Mutations in an antibody Fv against a Knr4/Smi1-like protein

The target is a Knr4/Smi1-like domain-containing protein from Bacteroidota.

Target sequence: MKNIDKNAAPSSEEIEIFLKQVDFILPDGFISFFKETNGADISTDENYILLWALTDMMDMNKDYKVQDYAPEFFIFGSDGGNTALAIEKITGDIYEMPFIGMSNDAAIFKNNSFKEFIEDI

Starting Fv, with each chain numbered sequentially: VH: EVQLVQSGAEVKKPGASVKVSCKASGYTFTSYFIHWVRQAPGQGLEWIGGINPYSGIPFYRRKFQGRVTMTADTSTSTVYMELSSLRSEDTAVYYCARGSGDRKQYFEYWGQGTLVTVSS VL: DVQVTQSPSSLSASVGDRVTITCRSSQSLQIEGLHNFLSWYLHKPGKAPQLLIYEASKRASGVPDRFSGSGSGTDFTLTISSLQPEDFATYYCQQYLVNPLTFGQGTKVEIK

Predicted complex (target, then binder):
Amino acid sequence: MKNIDKNAAPSSEEIEIFLKQVDFILPDGFISFFKETNGADISTDENYILLWALTDMMDMNKDYKVQDYAPEFFIFGSDGGNTALAIEKITGDIYEMPFIGMSNDAAIFKNNSFKEFIEDI
Amino acid sequence: EVQLVQSGAEVKKPGASVKVSCKASGYTFTSYFIHWVRQAPGQGLEWIGGINPYSGIPFYRRKFQGRVTMTADTSTSTVYMELSSLRSEDTAVYYCARGSGDRKQYFEYWGQGTLVTVSS
Amino acid sequence: DVQVTQSPSSLSASVGDRVTITCRSSQSLQIEGLHNFLSWYLHKPGKAPQLLIYEASKRASGVPDRFSGSGSGTDFTLTISSLQPEDFATYYCQQYLVNPLTFGQGTKVEIK
Repeated sequence: MKNIDKNAAPSSEEIEIFLKQVDFILPDGFISFFKETNGADISTDENYILLWALTDMMDMNKDYKVQDYAPEFFIFGSDGGNTALAIEKITGDIYEMPFIGMSNDAAIFKNNSFKEFIEDI
Repeated sequence: EVQLVQSGAEVKKPGASVKVSCKASGYTFTSYFIHWVRQAPGQGLEWIGGINPYSGIPFYRRKFQGRVTMTADTSTSTVYMELSSLRSEDTAVYYCARGSGDRKQYFEYWGQGTLVTVSS
Repeated sequence: DVQVTQSPSSLSASVGDRVTITCRSSQSLQIEGLHNFLSWYLHKPGKAPQLLIYEASKRASGVPDRFSGSGSGTDFTLTISSLQPEDFATYYCQQYLVNPLTFGQGTKVEIK
């Protein structure tokens, strides 16, 4: 059983700021999801995923120094533990990576589609 | 004034590689993405990918991943696109283009184009 | 991927005619409270493409007033109010909201 606890939609100003700050081109499905839902908790019997609000994503990438440790990636959520959810900038593909021990080489492929990734949680 | 000047035409055999350059001037090189777009004979415009010259991180259309490499040299304000394992269908005019400064990727400035011909 | 599809694929018109080209996107290019992420280009053989319209409706610098863009969401239109001999070209729409960036297939405008 999947339970999705959705945040309210972001303001147009929050979206515009996010789009100006992102240093890669977002994959299909990403902005269409977050323009309706500014983050979400997704839980199933087996999994938990926290999708951050757009402004929190920028703060997390800065705070974890993702541009220093894994510059090919952009993190957008977590499993509530040591695992970040990330987009590979080169492909738009979805990965997992550890917060502790973060590196490009530590990333694990999950899906080549943001939409499918969300559907398959 | 903003200018993008590309390297000259290339003739290659199937299986070879080609590296096209795009020298930028008239603006702050690292503030704008540079994209590559091609047009094969009788075909429309096709986006290949681009690069953020500040970070050096490229982004590619999936169709070209594994065959394309884009790099940026900030000391010369030049972007390079290398396409490997060339096939006859890679025959096209290749353009570099500058993305907009607000990170919106429409293209006001284009290079003059580079014809790459792949023939046996 | 976001597909953008132009209509018609080609047309013939006389100098002075009003010409309309449409572009349809497989998903909305509008973010409410912002603008539409669609541009239009003119492309002549042997020349680099030329930006005509950005944000669906804004003319690029130096583009004559006879060119206008309209539409929102998924449906967009380029209008040439009075076709001139120099307007013989192929016209492309382009979405720039999401990766991959995609162009329409083009509309060839031929002058009778």

All structures and binding outcomes here are a computer model's predictions about the interface, not measurements.

1. Light I31->Y, in CDR-L1, gives a large predicted loss against the starting design, which remains the baseline. The isoleucine rests against I15 in a target helix, whereas the tyrosine variant cannot be placed reliably on the target. A bulky aromatic ring may fit poorly where a compact, branched side chain sits.

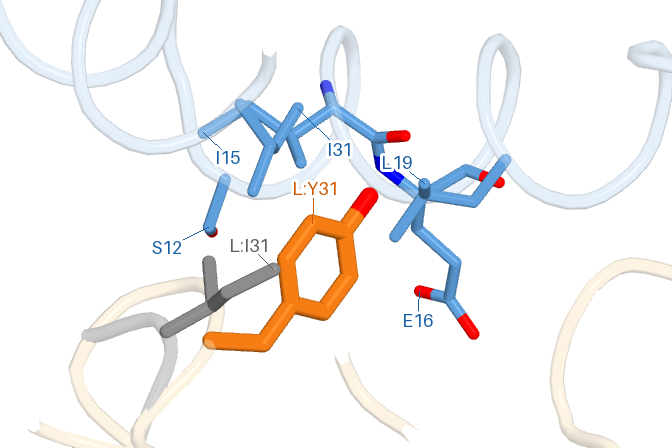
Light I31->Y overlaid on the earlier pose, with the old side chain gray, the new one orange and target S12, I15, E16, L19 and I31 blue. Each close-up shows one of several predicted models, with close polar atoms joined by dashes; the text goes by what most predictions agree on, which may be fewer bonds.

2. Heavy D102->N, in CDR-H3, brings a large predicted loss and is set aside. The aspartate only grazes target K20, yet with asparagine the binding arrangement becomes uncertain. Because the two side chains are nearly the same size, the negative charge may matter, perhaps through attraction to the lysine.

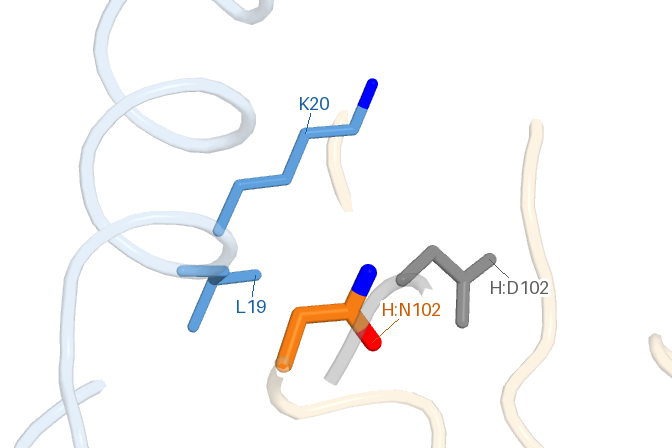
Heavy D102->N overlaid on the earlier pose, beside target L19 and K20.

3. Heavy R103->S, in CDR-H3, yields a predicted gain and becomes the baseline. The arginine lies against target K20, bringing two positive side chains together. Serine instead hydrogen-bonds to the backbone of target L19 through both its own backbone and its hydroxyl, and heavy D102 now settles against K20. A small, neutral residue plausibly lets the loop approach this helix more comfortably.

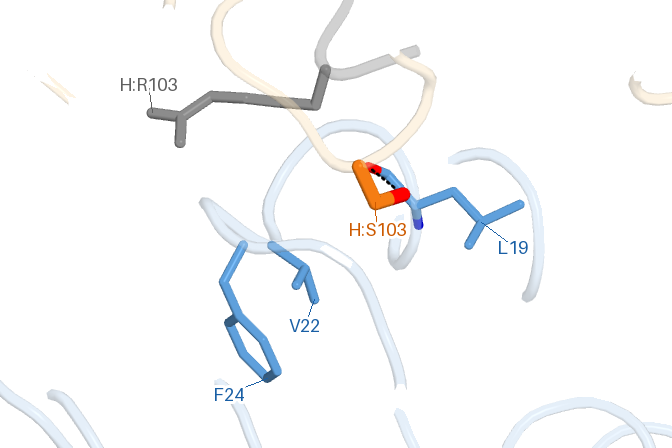
Heavy R103->S with target L19, V22 and F24, the old binder overlaid on the new pose.

4. Heavy S55->N, in CDR-H2, leaves predicted binding essentially unchanged, so serine stays. The serine has no consistent partner on the target, while the longer asparagine reaches target D23 and forms a hydrogen bond. That bond may only repay the cost of taking both polar groups away from water.

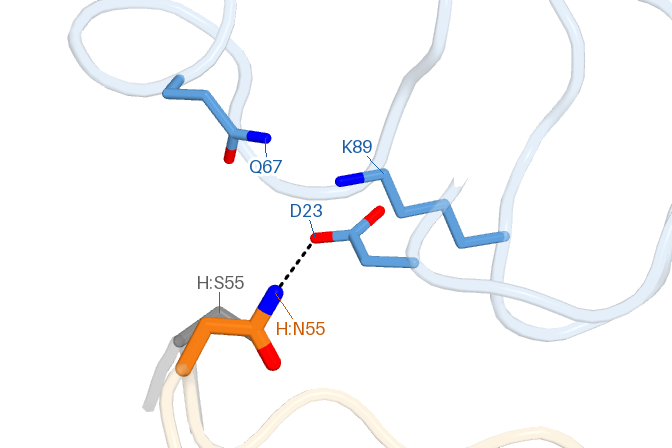
Heavy S55->N with target D23, Q67 and K89.

5. With light I31->L, the result is a large predicted loss, and the baseline keeps isoleucine. The contact moves from target I15 to the target's own I31. Leucine has the same size and much the same hydrophobicity as isoleucine but branches one carbon farther out. Taken with the tyrosine variant, this suggests that the site is sensitive to shape.

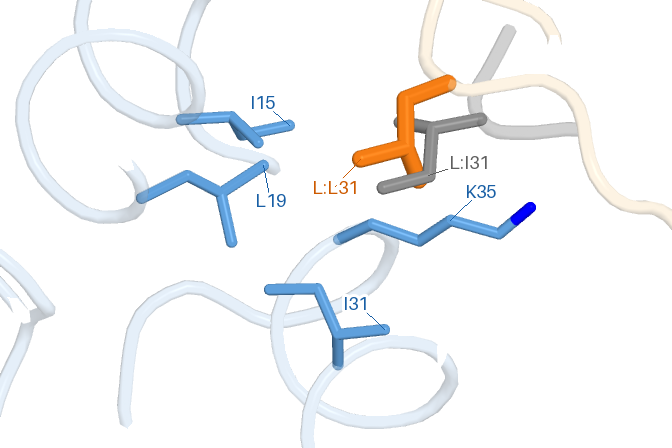
Light I31->L among target I15, L19, I31 and K35.

6. Light L97->T, in CDR-L3, produces a large predicted loss and is dropped. The leucine touches target I31 in the starting design but has no persistent contact in the current baseline, and the threonine variant has no dependable placement. The contacts do not explain the loss, although a smaller, more polar residue might support the loop less well.

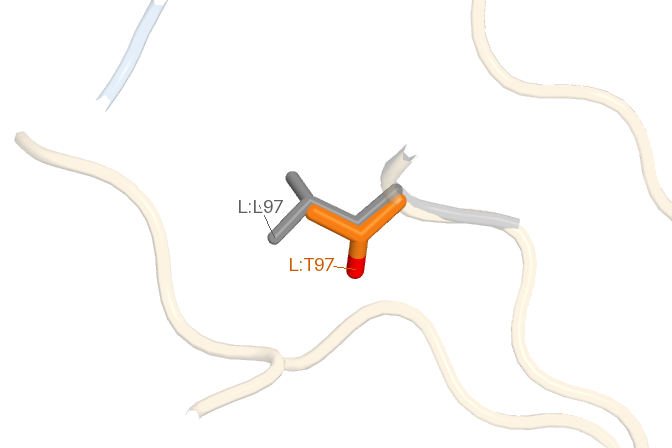
Light L97->T overlaid on the earlier pose, with no target residue near enough to draw.

7. Heavy P58->V, in CDR-H2, leads to a large predicted loss, so proline is retained. It makes only glancing contact with target I90, and with valine the model finds no convincing complex. Proline restricts the backbone, so its role may be to hold the neighbouring heavy I57, F59 and Y60 in position against the target.

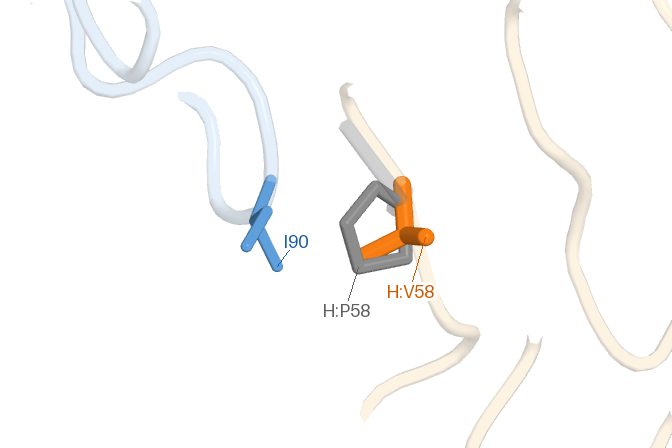
Heavy P58->V beside target I90.

8. Heavy E108->D, in CDR-H3, gives a predicted gain and joins heavy R103->S in the baseline. Neither acid contacts the target consistently, but the interface shifts elsewhere. Heavy N52 and R62 gain hydrogen bonds to the backbones of target D23 and T91, respectively, while heavy D102 comes near the like-charged target E16. The bonds from the heavy S103 hydroxyl to target L19 and from light Q27 to target D28 disappear. Shortening the side chain by one carbon may adjust how the Fv sits, though no single contact can be credited.

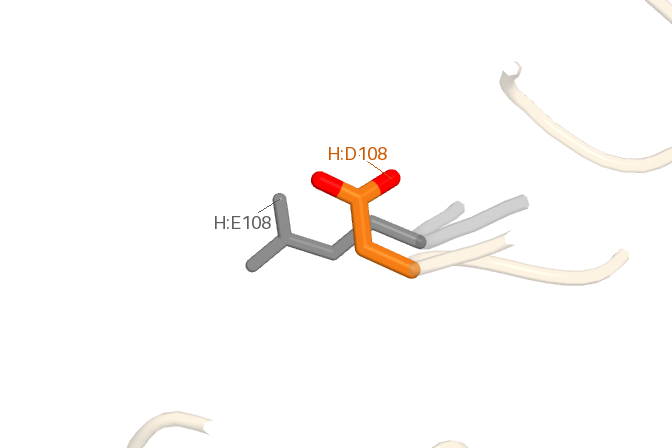
Heavy E108->D, with no target residue near enough to draw.

9. Light G33->K, in CDR-L1, causes a large predicted loss and is not kept. Glycine and lysine both just brush target S12, but the variant loses the contact between heavy I57 and target P71. Glycine permits backbone angles that other residues resist, so lysine may reshape the loop and disturb the fit farther away.

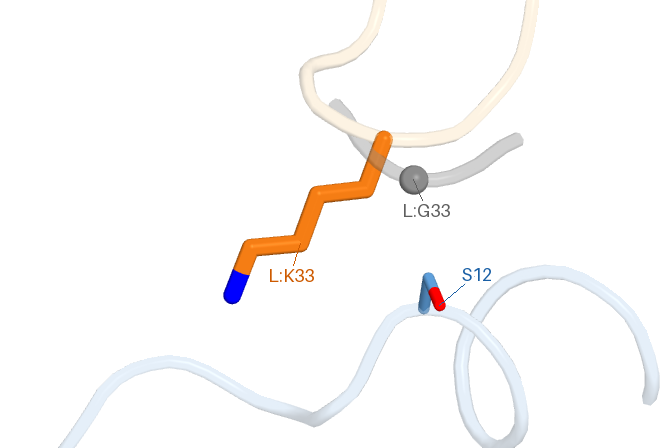
Light G33->K beside target S12.

10. For heavy D102->A, the outcome is a predicted loss, and aspartate remains. Alanine preserves the packing against target K20 and removes the close approach of two negative charges at target E16, which might seem helpful. However, both alanine and asparagine remove the charge and both fare worse than their baselines. The carboxylate may contribute more, through K20 or the loop's conformation, than it costs near E16.

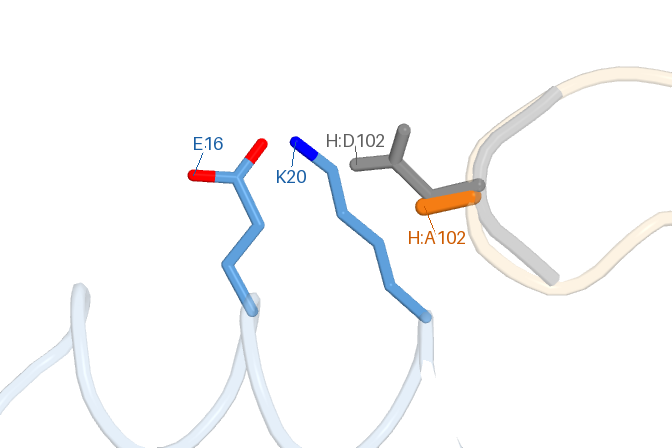
Heavy D102->A with target E16 and K20.

11. Light I31->L, now on the baseline containing heavy D108, again shows a large predicted loss and is discarded. Leucine once more trades target I15 for target I31, and heavy I57 also loses its contact with target P71. A mismatch in CDR-L1 thus appears able to affect the heavy chain's side of the interface.

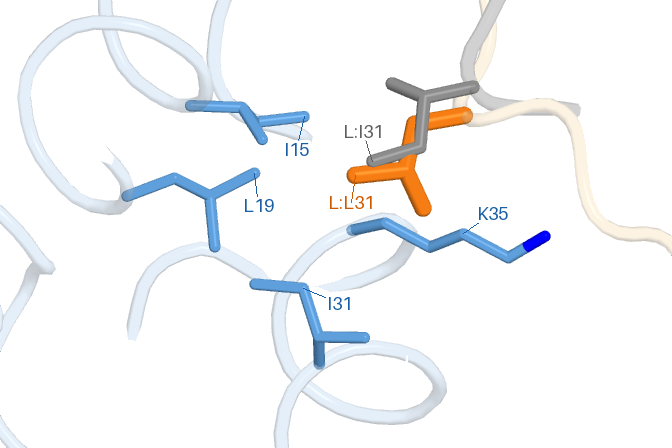
Light I31->L with target I15, L19, I31 and K35.

12. Heavy Y54->K, in CDR-H2, delivers a predicted gain and is carried into the baseline. Neither tyrosine nor lysine holds a lasting contact with the target, so direct interactions do not account for it. The target is acidic overall, and its D23 lies near this loop, which makes longer-range attraction to the added positive charge one possible reason.

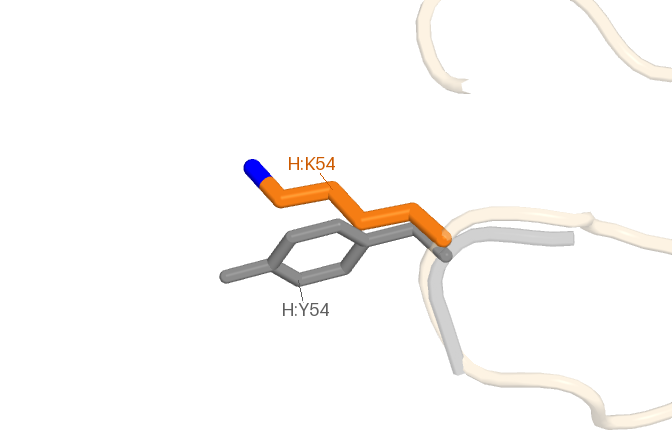
Heavy Y54->K, with no target residue near enough to draw.

13. Heavy S55->N, this time next to heavy K54, makes no appreciable predicted difference, and the baseline stands. Serine skims target D23, whereas asparagine hydrogen-bonds to it. Meanwhile heavy N52 loses its bond to the backbone of that same residue, so the loop seems to exchange one polar interaction for another.

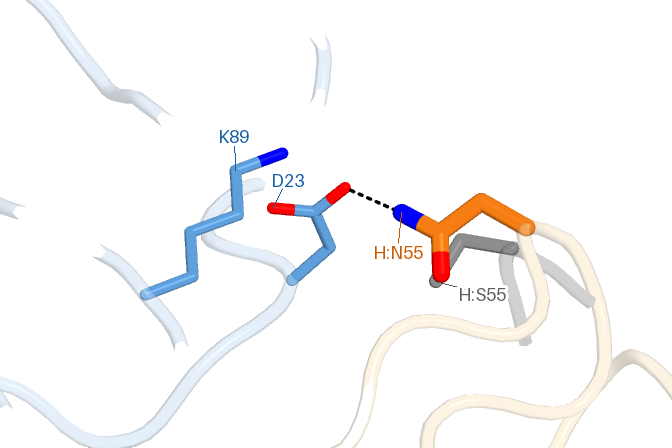
Heavy S55->N with target D23 and K89.

14. On the baseline carrying heavy K54, light I31->L gives a predicted loss, less severe than in the earlier comparisons, and isoleucine stays. Leucine lies against target I31 and K35 in place of I15. In all three backgrounds, leaving I15 accompanies a loss, which suggests that these other contacts are no substitute for it.

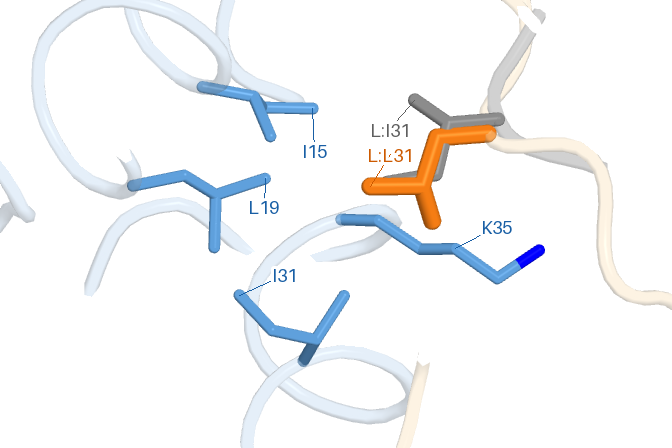
Light I31->L near target I15, L19, I31 and K35.

15. Light V98->L, in CDR-L3, is about neutral for predicted binding and is not adopted. Valine sits against target D28, while leucine makes only marginal contact with target S32. Elsewhere, heavy F59 gains packing with target F24, and light N99 gains a hydrogen bond to the backbone of target L26. These additions may roughly offset the contact given up.

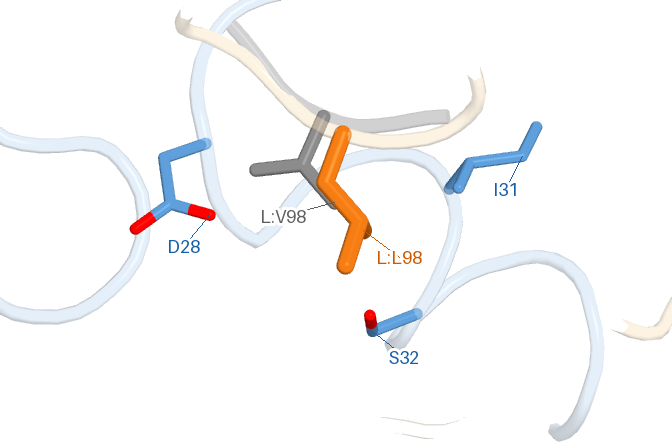
Light V98->L with target D28, I31 and S32.

16. Heavy F33->Y, in CDR-H1, brings neither a clear predicted gain nor a loss, leaving the baseline as it is. Phenylalanine lies against target D23 and F24. Tyrosine hydrogen-bonds to the backbones of both but retains packing only with D23. The site appears to accept either ring, with the hydroxyl's bonds perhaps balanced by lost packing and the cost of shedding water.

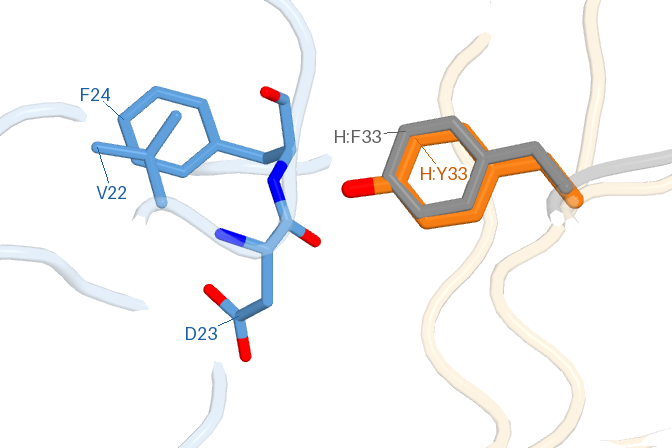
Heavy F33->Y with target V22, D23 and F24.

The best design overall combines heavy R103->S, E108->D and Y54->K with the unchanged light chain, and shows a large predicted gain over the start, with a confidently modelled interface.

Final Fv: VH: EVQLVQSGAEVKKPGASVKVSCKASGYTFTSYFIHWVRQAPGQGLEWIGGINPKSGIPFYRRKFQGRVTMTADTSTSTVYMELSSLRSEDTAVYYCARGSGDSKQYFDYWGQGTLVTVSS VL: DVQVTQSPSSLSASVGDRVTITCRSSQSLQIEGLHNFLSWYLHKPGKAPQLLIYEASKRASGVPDRFSGSGSGTDFTLTISSLQPEDFATYYCQQYLVNPLTFGQGTKVEIK

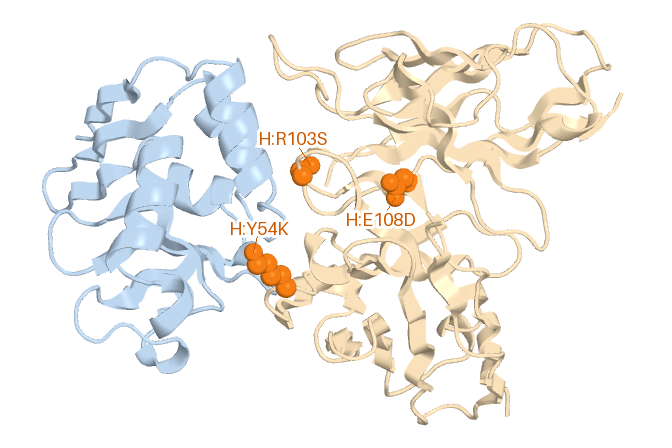
The whole final complex, with the target pale blue, the binder pale orange and the side chains that differ from the start as orange spheres.

Against this target, the predictions favor hydrophobic side chains on both a helix and the nearby loops. Light I31, L34 and F37 cover the helical face bearing target S12, I15, E16 and L19. Heavy W47, F59 and Q105 join light N99 and L101 around target I25, while light V98 meets target D28 and an aromatic ring at heavy 33 meets target D23 and F24. Heavy I57, P58, Y60 and Q65 cover target P71 and K89 through T91. Polar anchors complete the interface: heavy N52 bonds to the backbone of target D23, heavy Y60 pairs backbones with target I90, and heavy R62 forms a salt bridge with target D93 and bonds to the backbones of target T91 and N112.

Around these contacts, the predictions favor serine over arginine at heavy 103, aspartate at heavy 102 and 108, and lysine over tyrosine at heavy 54, with positions 108 and 54 apparently acting without direct contact. They disfavor leucine or tyrosine in place of light I31, neutralizing heavy D102, and the substitutions tried at light G33, light L97 and heavy P58, residues that may maintain loop shape. Extra hydrogen bonds from heavy 33 or 55 are tolerated but offer no predicted advantage.